# Mutating a minibinder against a CopG family protein

The target was a bacterial ribbon-helix-helix protein of the CopG family, or possibly one domain of it.

Target sequence: MKVNRTEKITFRCTALEKAALAEQAARCGISISEYCRTLALGGRPKERYTEEERELFREIARLKGTLQRLNNYFGGRQYREVFEENQALINELKKILSR

Starting minibinder: SEDEEENEEDAEELRAIAANPNASIAQIIRGIELARRLAASLPPEDLLDLAIEFARAVRRQLRRVLQ

Co-folded model of the target and the binder:
Amino acid sequence: MKVNRTEKITFRCTALEKAALAEQAARCGISISEYCRTLALGGRPKERYTEEERELFREIARLKGTLQRLNNYFGGRQYREVFEENQALINELKKILSR
Amino acid sequence: SEDEEENEEDAEELRAIAANPNASIAQIIRGIELARRLAASLPPEDLLDLAIEFARAVRRQLRRVLQ
């Protein structure tokens, strides 16, 4: 979406308020400025992932150590398929966490 | 023993989740929990075929979420 936003609005907040706004904006995949503007104009920013999807990400992260141990054990040539599948999963998780 | 029966029940449940191409997010989360318990209780050799199948199930669900 192309929009020219040339004006600024400034307000003060506590450090805790800023941290909370940053977290909420991050959950929506947008900047703090976009989050605040959307709310102030009566919109409802949508979270990028549902709570169930966030739980899935957390559980995959907890499994990461187990996947890495299996990758080390199965790193031999005869277990290459399992190693590649587990490595691909770890790489996908890293993409999620880098966003 | 009770531990062996629990492992067998957990493995059967995990296998069912892994075999379902349309497993829900909740079923995959349950499967991750089962996989962690089995990995703590069984040597990797006993998990090999199931680990392959379940890793694919997790990847399928992750692809749906990330589309």

Nothing was measured in the laboratory: every structure and every outcome below was computed.

## 1. I29F and R59N

The I29F/R59N variant was predicted to bind far more weakly than the starting design, which remained the current lead. Binder I29, on helix 2, had rested against target E55, L56 and E59. Binder R59, on helix 3, had formed a salt bridge with target E85 and lain against L89. Asparagine is too short and lacks the charge to reproduce that arrangement, but the variant could not be placed reliably, so neither mutation could be singled out.

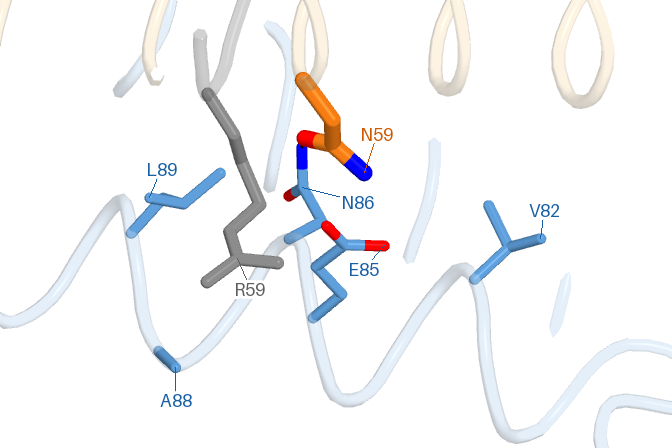
R59N near target E85 and L89, with the old side chain in gray, the new one in orange and target residues in blue. In every panel, a dashed line is a polar contact in that particular model; the text counts only contacts that most of the models share.

## 2. R56M and L62F

Modelling suggested that R56M and L62F, both on helix 3, left affinity much lower than before. Methionine removed the charge that had paired binder R56 with target E85, while phenylalanine added bulk where binder L62 had met target F57. No dependable complex emerged to distinguish these explanations.

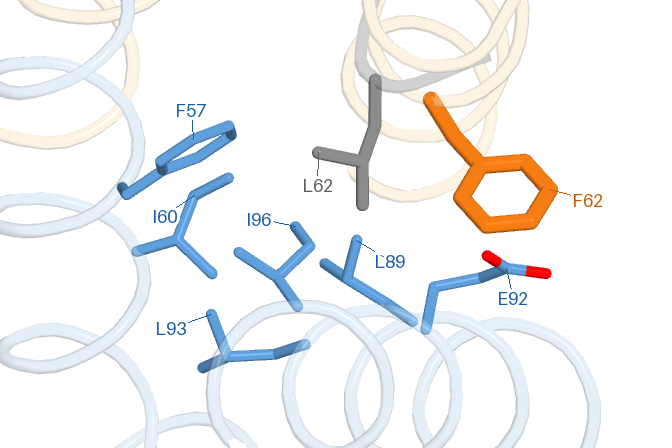
L62F near target F57, I60 and I96, with the variant laid onto the earlier design's pose.

## 3. R59N and V65A

Following R59N and V65A, predicted binding was severely impaired, and the binding mode was uncertain. Alanine shortened a helix 3 side chain that had touched target Y49, E53 and F57. R59N had now appeared in two large losses with different partners, which suggested, without proving, that its salt bridge to target E85 mattered.

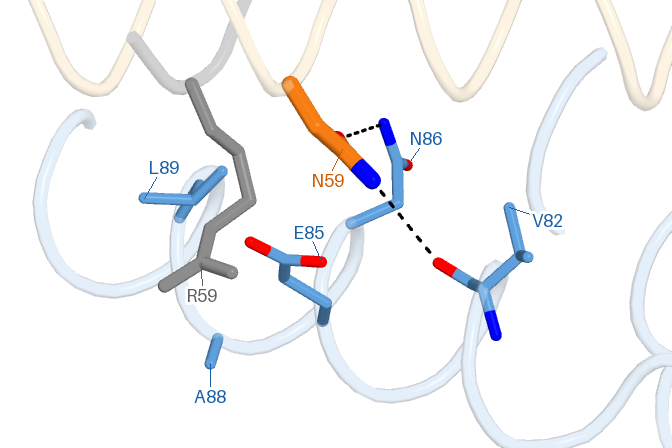
R59N beside target E85, A88 and L89.

## 4. A51M and L66F

With A51M and L66F on helix 3, the target was expected to be bound better than by the starting design. Binder A51 had only grazed target L70, whereas methionine reached both L67 and L70. Binder F66 kept the leucine's contacts with target Y49 and I96 and added E53, L56 and F57.

Both larger side chains plausibly buried more nonpolar surface, although their contributions could not be separated and some nearby contacts, including binder L62 with target F57, disappeared. This variant became the current lead.

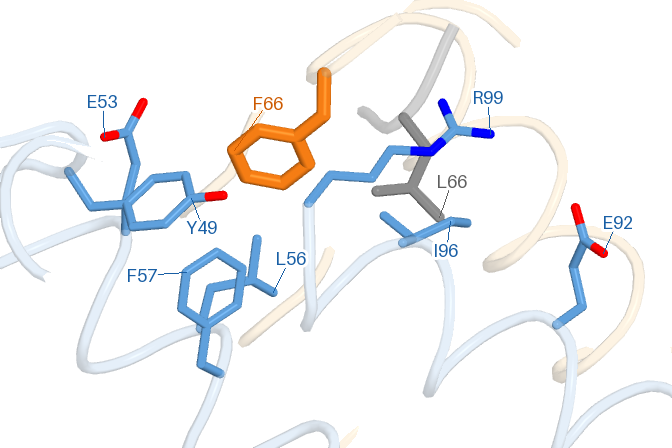
L66F among target Y49, E53, L56, F57 and I96.

## 5. I32E and Q67L

The I32E/Q67L variant fell far short of the current lead in predicted binding and had no trustworthy placement. Binder I32, on helix 2, had nestled against target E59, I60 and L63, while the terminal Q67 had made no lasting contact. I32E was the likelier cause, since a carboxylate would be poorly suited to a nonpolar patch bordered by another glutamate.

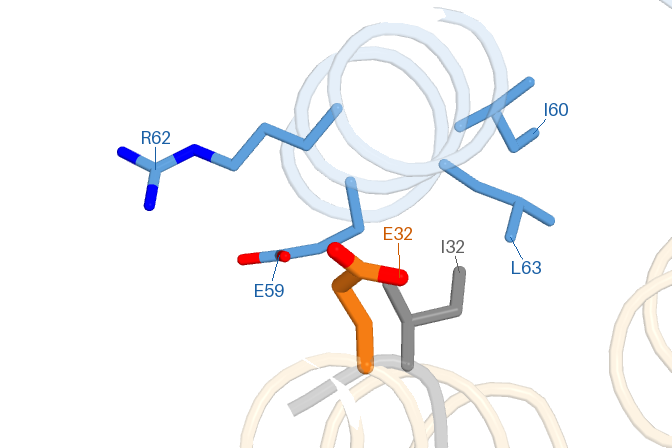
I32E near target E59, I60 and L63.

## 6. R36E and A39H

According to the model, R36E and A39H on helix 2 lowered affinity sharply. Binder R36 had paired with target E59, despite lying close to the positive R62. In the variant the binder shifted: E36 paired with target R69, and H39 hydrogen-bonded to Y73, where alanine had only brushed T66. Binder I25 and I28 lost touch with target L56, so the new polar contacts apparently did not compensate for the displacement.

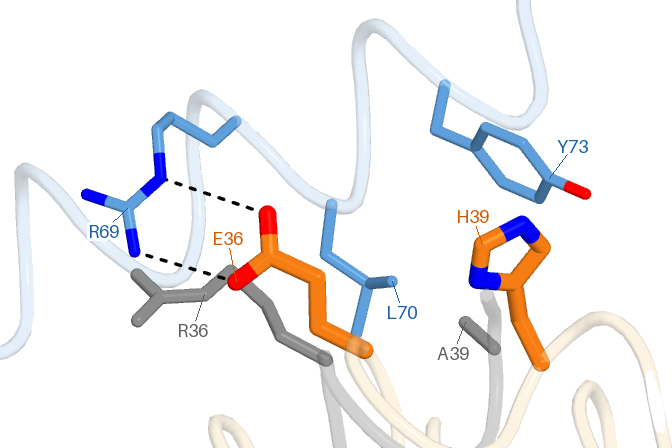
R36E and A39H near target R69, L70 and Y73, with the old binder laid onto the new pose.

## 7. E45T and R56A

After E45T and R56A on helix 3, the modelled complex showed greatly weakened binding. Binder T45 still touched target F74 but lost the glutamate's hydrogen bond to Y73. Binder A56 no longer reached the target, giving up the salt bridge to E85. As in variant 2, a large loss accompanied removal of this arginine.

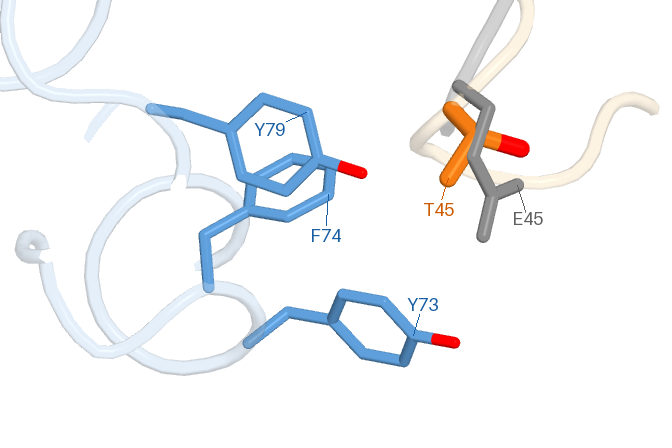
E45T beside target Y73, F74 and Y79.

## 8. E33R and V58M

The introduction of E33R and V58M was predicted to give tighter binding than the current lead. Binder E33, on helix 2, had made no persistent contact, but arginine formed salt bridges with target E55 and E59, a natural match for that acidic patch. On helix 3, M58 lay against target L89, where valine had touched L63.

Binder R36 meanwhile exchanged its salt bridge to target E59 for contact with L63 and a hydrogen bond to T66. Either mutation could have contributed, and both were carried forward in the new current lead.

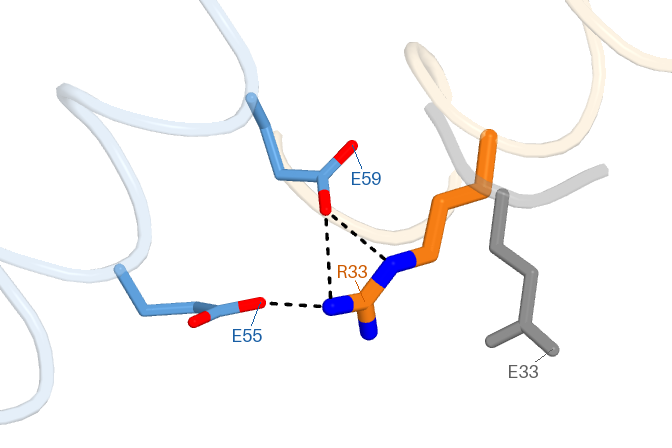
E33R with target E55 and E59.

## 9. R56F and F66N

The computed binding of the R56F/F66N variant lagged far behind that of the current lead. Binder R56 had bridged to target E81 and E85, whereas phenylalanine found no stable partner. Binder F66 had lain among target L56, F57, I60, I96 and R99, but asparagine only skimmed Y49 and R99. Charge pairing and nonpolar burial were thus lost together.

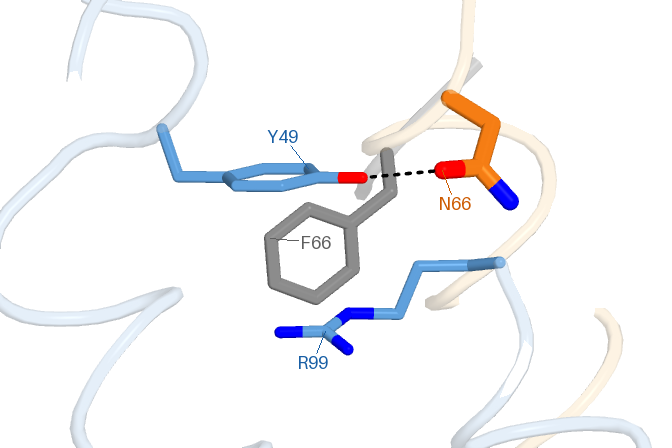
F66N near target Y49 and R99, with the old binder laid onto the new pose.

## 10. M58K and F66L

The model indicated that M58K and F66L left affinity far below that of the current lead. Binder K58 lost the methionine's contact with target L89, perhaps because a charged group was unwelcome beside that leucine. Binder L66 still touched target L56, F57 and I96, but lost I60 and the backbone hydrogen bond to R99.

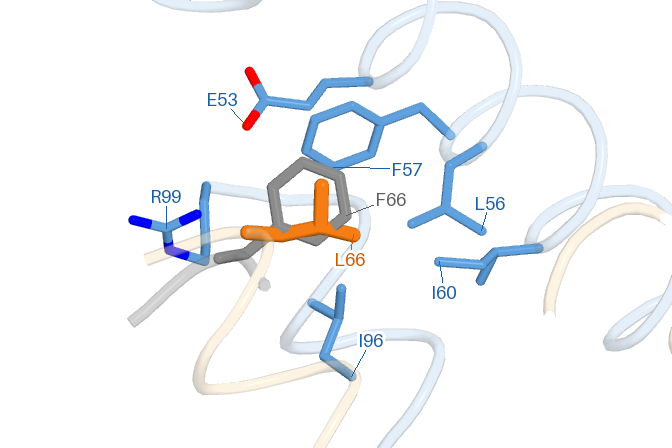
F66L near target L56, F57, I60 and I96, with the old binder laid onto the new pose.

## 11. R36V and E45I

Following R36V and E45I, predicted binding was essentially unchanged, and the current lead was retained. Binder V36 kept contact with target R62 but lost L63 and T66. Binder I45 gave up the hydrogen bond to target Y73 and leaned on Y79 instead. Neither original hydrogen bond therefore seemed indispensable; relief of the repulsion between binder R36 and target R62 may have offset their loss.

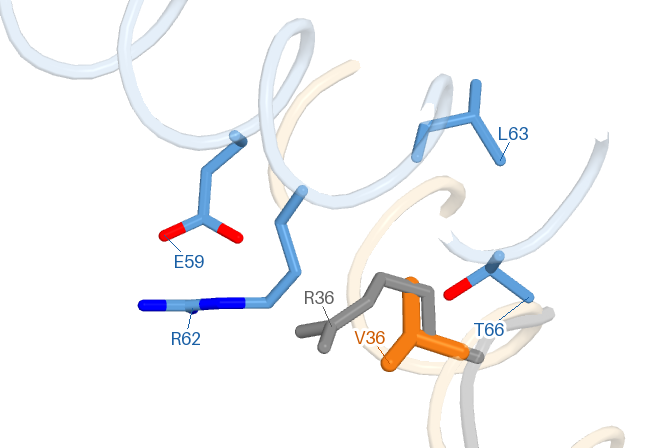
R36V near target R62, L63 and T66.

## 12. L42E and F66L

With L42E and F66L, the target was expected to be held less well than by the current lead. Binder position 42, in a loop, gained a contact with target F74. Binder L66 kept target F57 and I96 but lost L56 and I60, and the salt bridge from binder R59 to target E85 also vanished. The decline was smaller than in variant 10, hinting that M58K had added to the damage there.

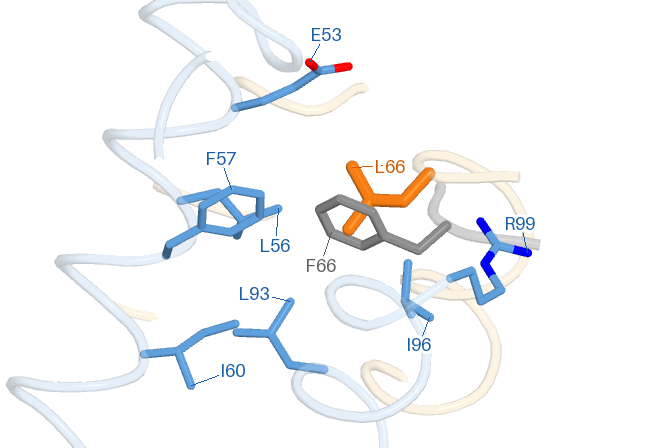
F66L among target L56, F57, I60 and I96.

## 13. R36P and L62V

The R36P/L62V variant was predicted to underperform the current lead by a wide margin, and its position on the target was unresolved. Valine shortened binder L62, which had touched target I96. Since position 36 had already tolerated losing its contacts with target L63 and T66, proline's tendency to disrupt a helix offered a more plausible explanation than those lost contacts, though L62V could also have been responsible.

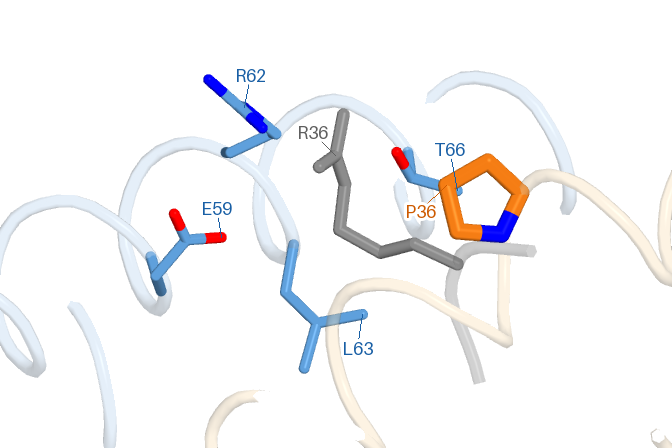
R36P near target R62, L63 and T66.

## 14. I25L and I29P

The calculations suggested that I25L and I29P on helix 2 left affinity about where it was, so neither was adopted. Binder L25 kept target E52 but lost L56, while P29 kept L56 and exchanged E55 for E59. Binder I28 and I32 gained contacts with target L56 and I60, respectively, possibly compensating. Proline may have been easier to accommodate here, nearer the start of the helix.

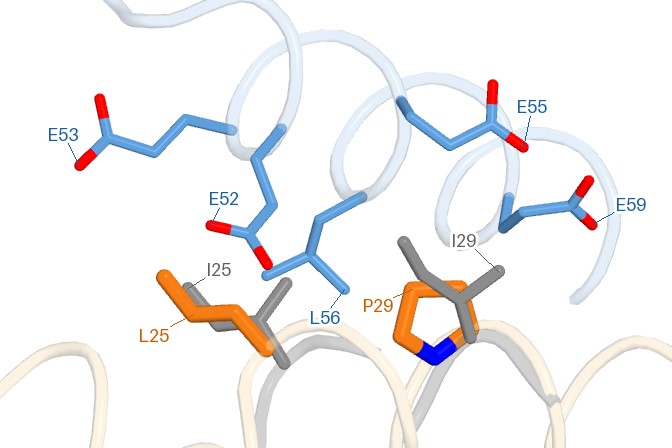
I29P and I25L beside target E52, E55, L56 and E59.

## 15. I32Y and L48M

After I32Y and L48M, the complex showed weaker predicted binding. Binder Y32 added target L56 and I60 to the isoleucine's contacts with E59 and L63. Binder M48, on helix 3, kept target V82 but traded F74 and Y79 for Q78. Binder R36 and P44 also changed partners, so the bulky tyrosine may have disturbed the fit even as it touched more of the target.

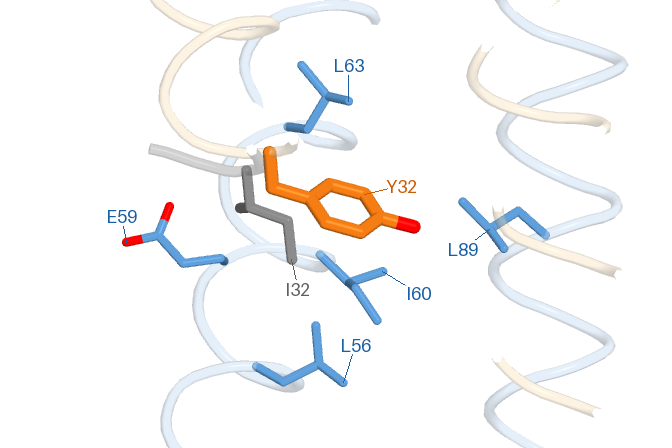
I32Y among target L56, E59, I60 and L63.

## 16. I32T and R36Q

With I32T and R36Q, the target was predicted to be bound much less tightly than by the current lead. Binder Q36 hydrogen-bonded to target T66 and the backbone of R62, while T32 kept only E59. Both positions lost target L63. Because position 36 had given up that contact without a net penalty in variant 11, the smaller, more polar residue at 32 was the stronger suspect.

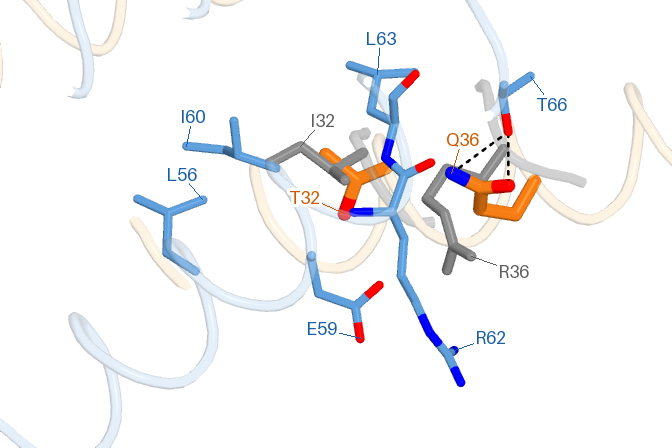
R36Q and I32T near target E59, R62, L63 and T66.

## 17. N7E and L48A

The N7E/L48A variant paralleled the current lead in computed binding and did not replace it. Binder position 7, on helix 1, made no sustained contact before or after. Binder A48 still touched target F74, Y79 and V82, suggesting that this position sat close enough to the surface for a small side chain to suffice.

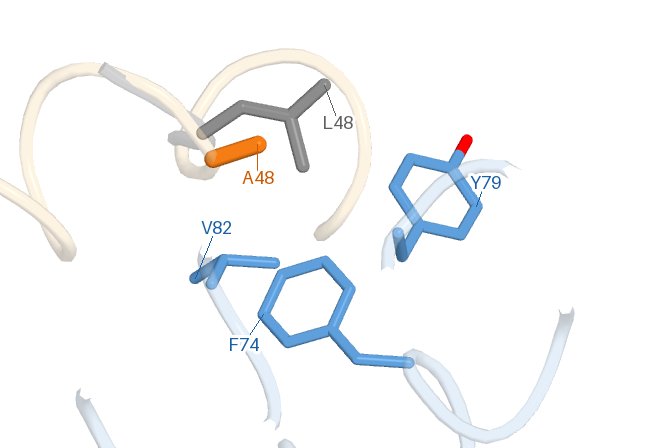
L48A against target F74, Y79 and V82.

## 18. P44Y and F66E

Modelling suggested that P44Y and F66E left affinity at roughly its previous level, and the current lead stood. Binder Y44, at the start of helix 3, kept the proline's contacts with target Y73 and F74, added L70 and hydrogen-bonded to R69. Binder E66 abandoned the nonpolar cluster but formed a salt bridge with target R99, despite the nearby like charge of E92. Gains at one end of the helix may have balanced losses at the other, or the salt bridge may have stood in for the aromatic ring.

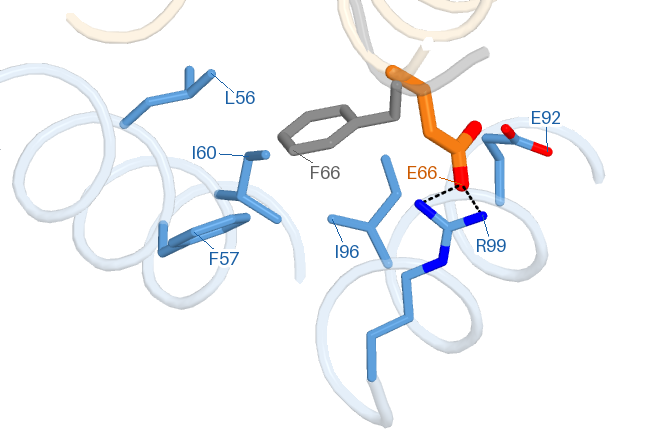
F66E near target F57, E92, I96 and R99.

## 19. R36K and A55E

Following R36K and A55E, predicted binding was impaired. Binder K36 retained target L63 but lost R62 and T66. Binder A55, on helix 3, had fitted against target E85 and L89, whereas glutamate touched V82 instead. A larger, negative side chain near target E85 was a plausible liability, though its effect was not isolated.

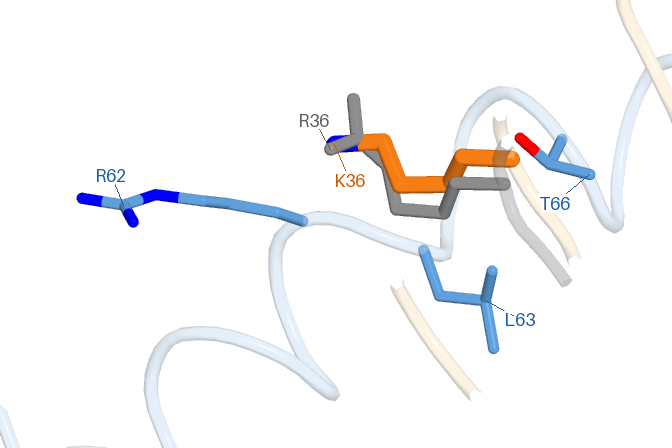
R36K near target R62, L63 and T66, with the old binder laid onto the new pose.

## The final design and what the target favors

The best design overall was variant 8, carrying E33R, A51M, V58M and L66F. It was predicted to bind far better than the starting design, with a confidently modelled interface.

Final minibinder: SEDEEENEEDAEELRAIAANPNASIAQIIRGIRLARRLAASLPPEDLLDLMIEFARAMRRQLRRVFQ

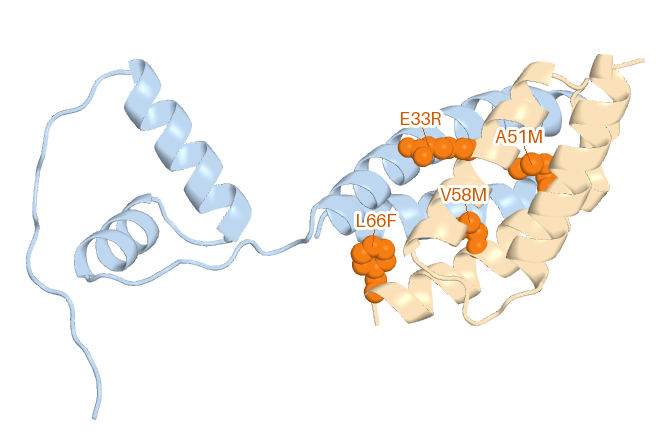
The final complex, with the target in pale blue, the binder in pale orange and side chains that differ from the start as orange spheres.

Because mutations came in pairs, the preferences at individual positions remain inferences. The predictions favor a nonpolar core on binder helices 2 and 3: I32 and F54 against target L63, M51 against L70, a small A55 and M58 against L89, and L62 against I96. At binder position 66, they favor phenylalanine over leucine for covering target L56, F57, I60 and I96, although glutamate paired with target R99 was tolerated alongside P44Y.

Around this core, the predictions favor arginines facing the target's glutamates: binder R33 with target E55 and E59, R56 with E81 and E85, R59 with E85, and R63 with E92. Every variant that replaced binder R56 or R59 suffered a large predicted loss.

Binder positions 25, 29, 36, 44, 45 and 48 each accepted at least one substitution, and position 7 lay outside the interface. The predictions argue against polar or bulky replacements for binder I32, charges at 55 or 58, resizing L62, proline or glutamate at 36, and above all removing the arginines that face target E85.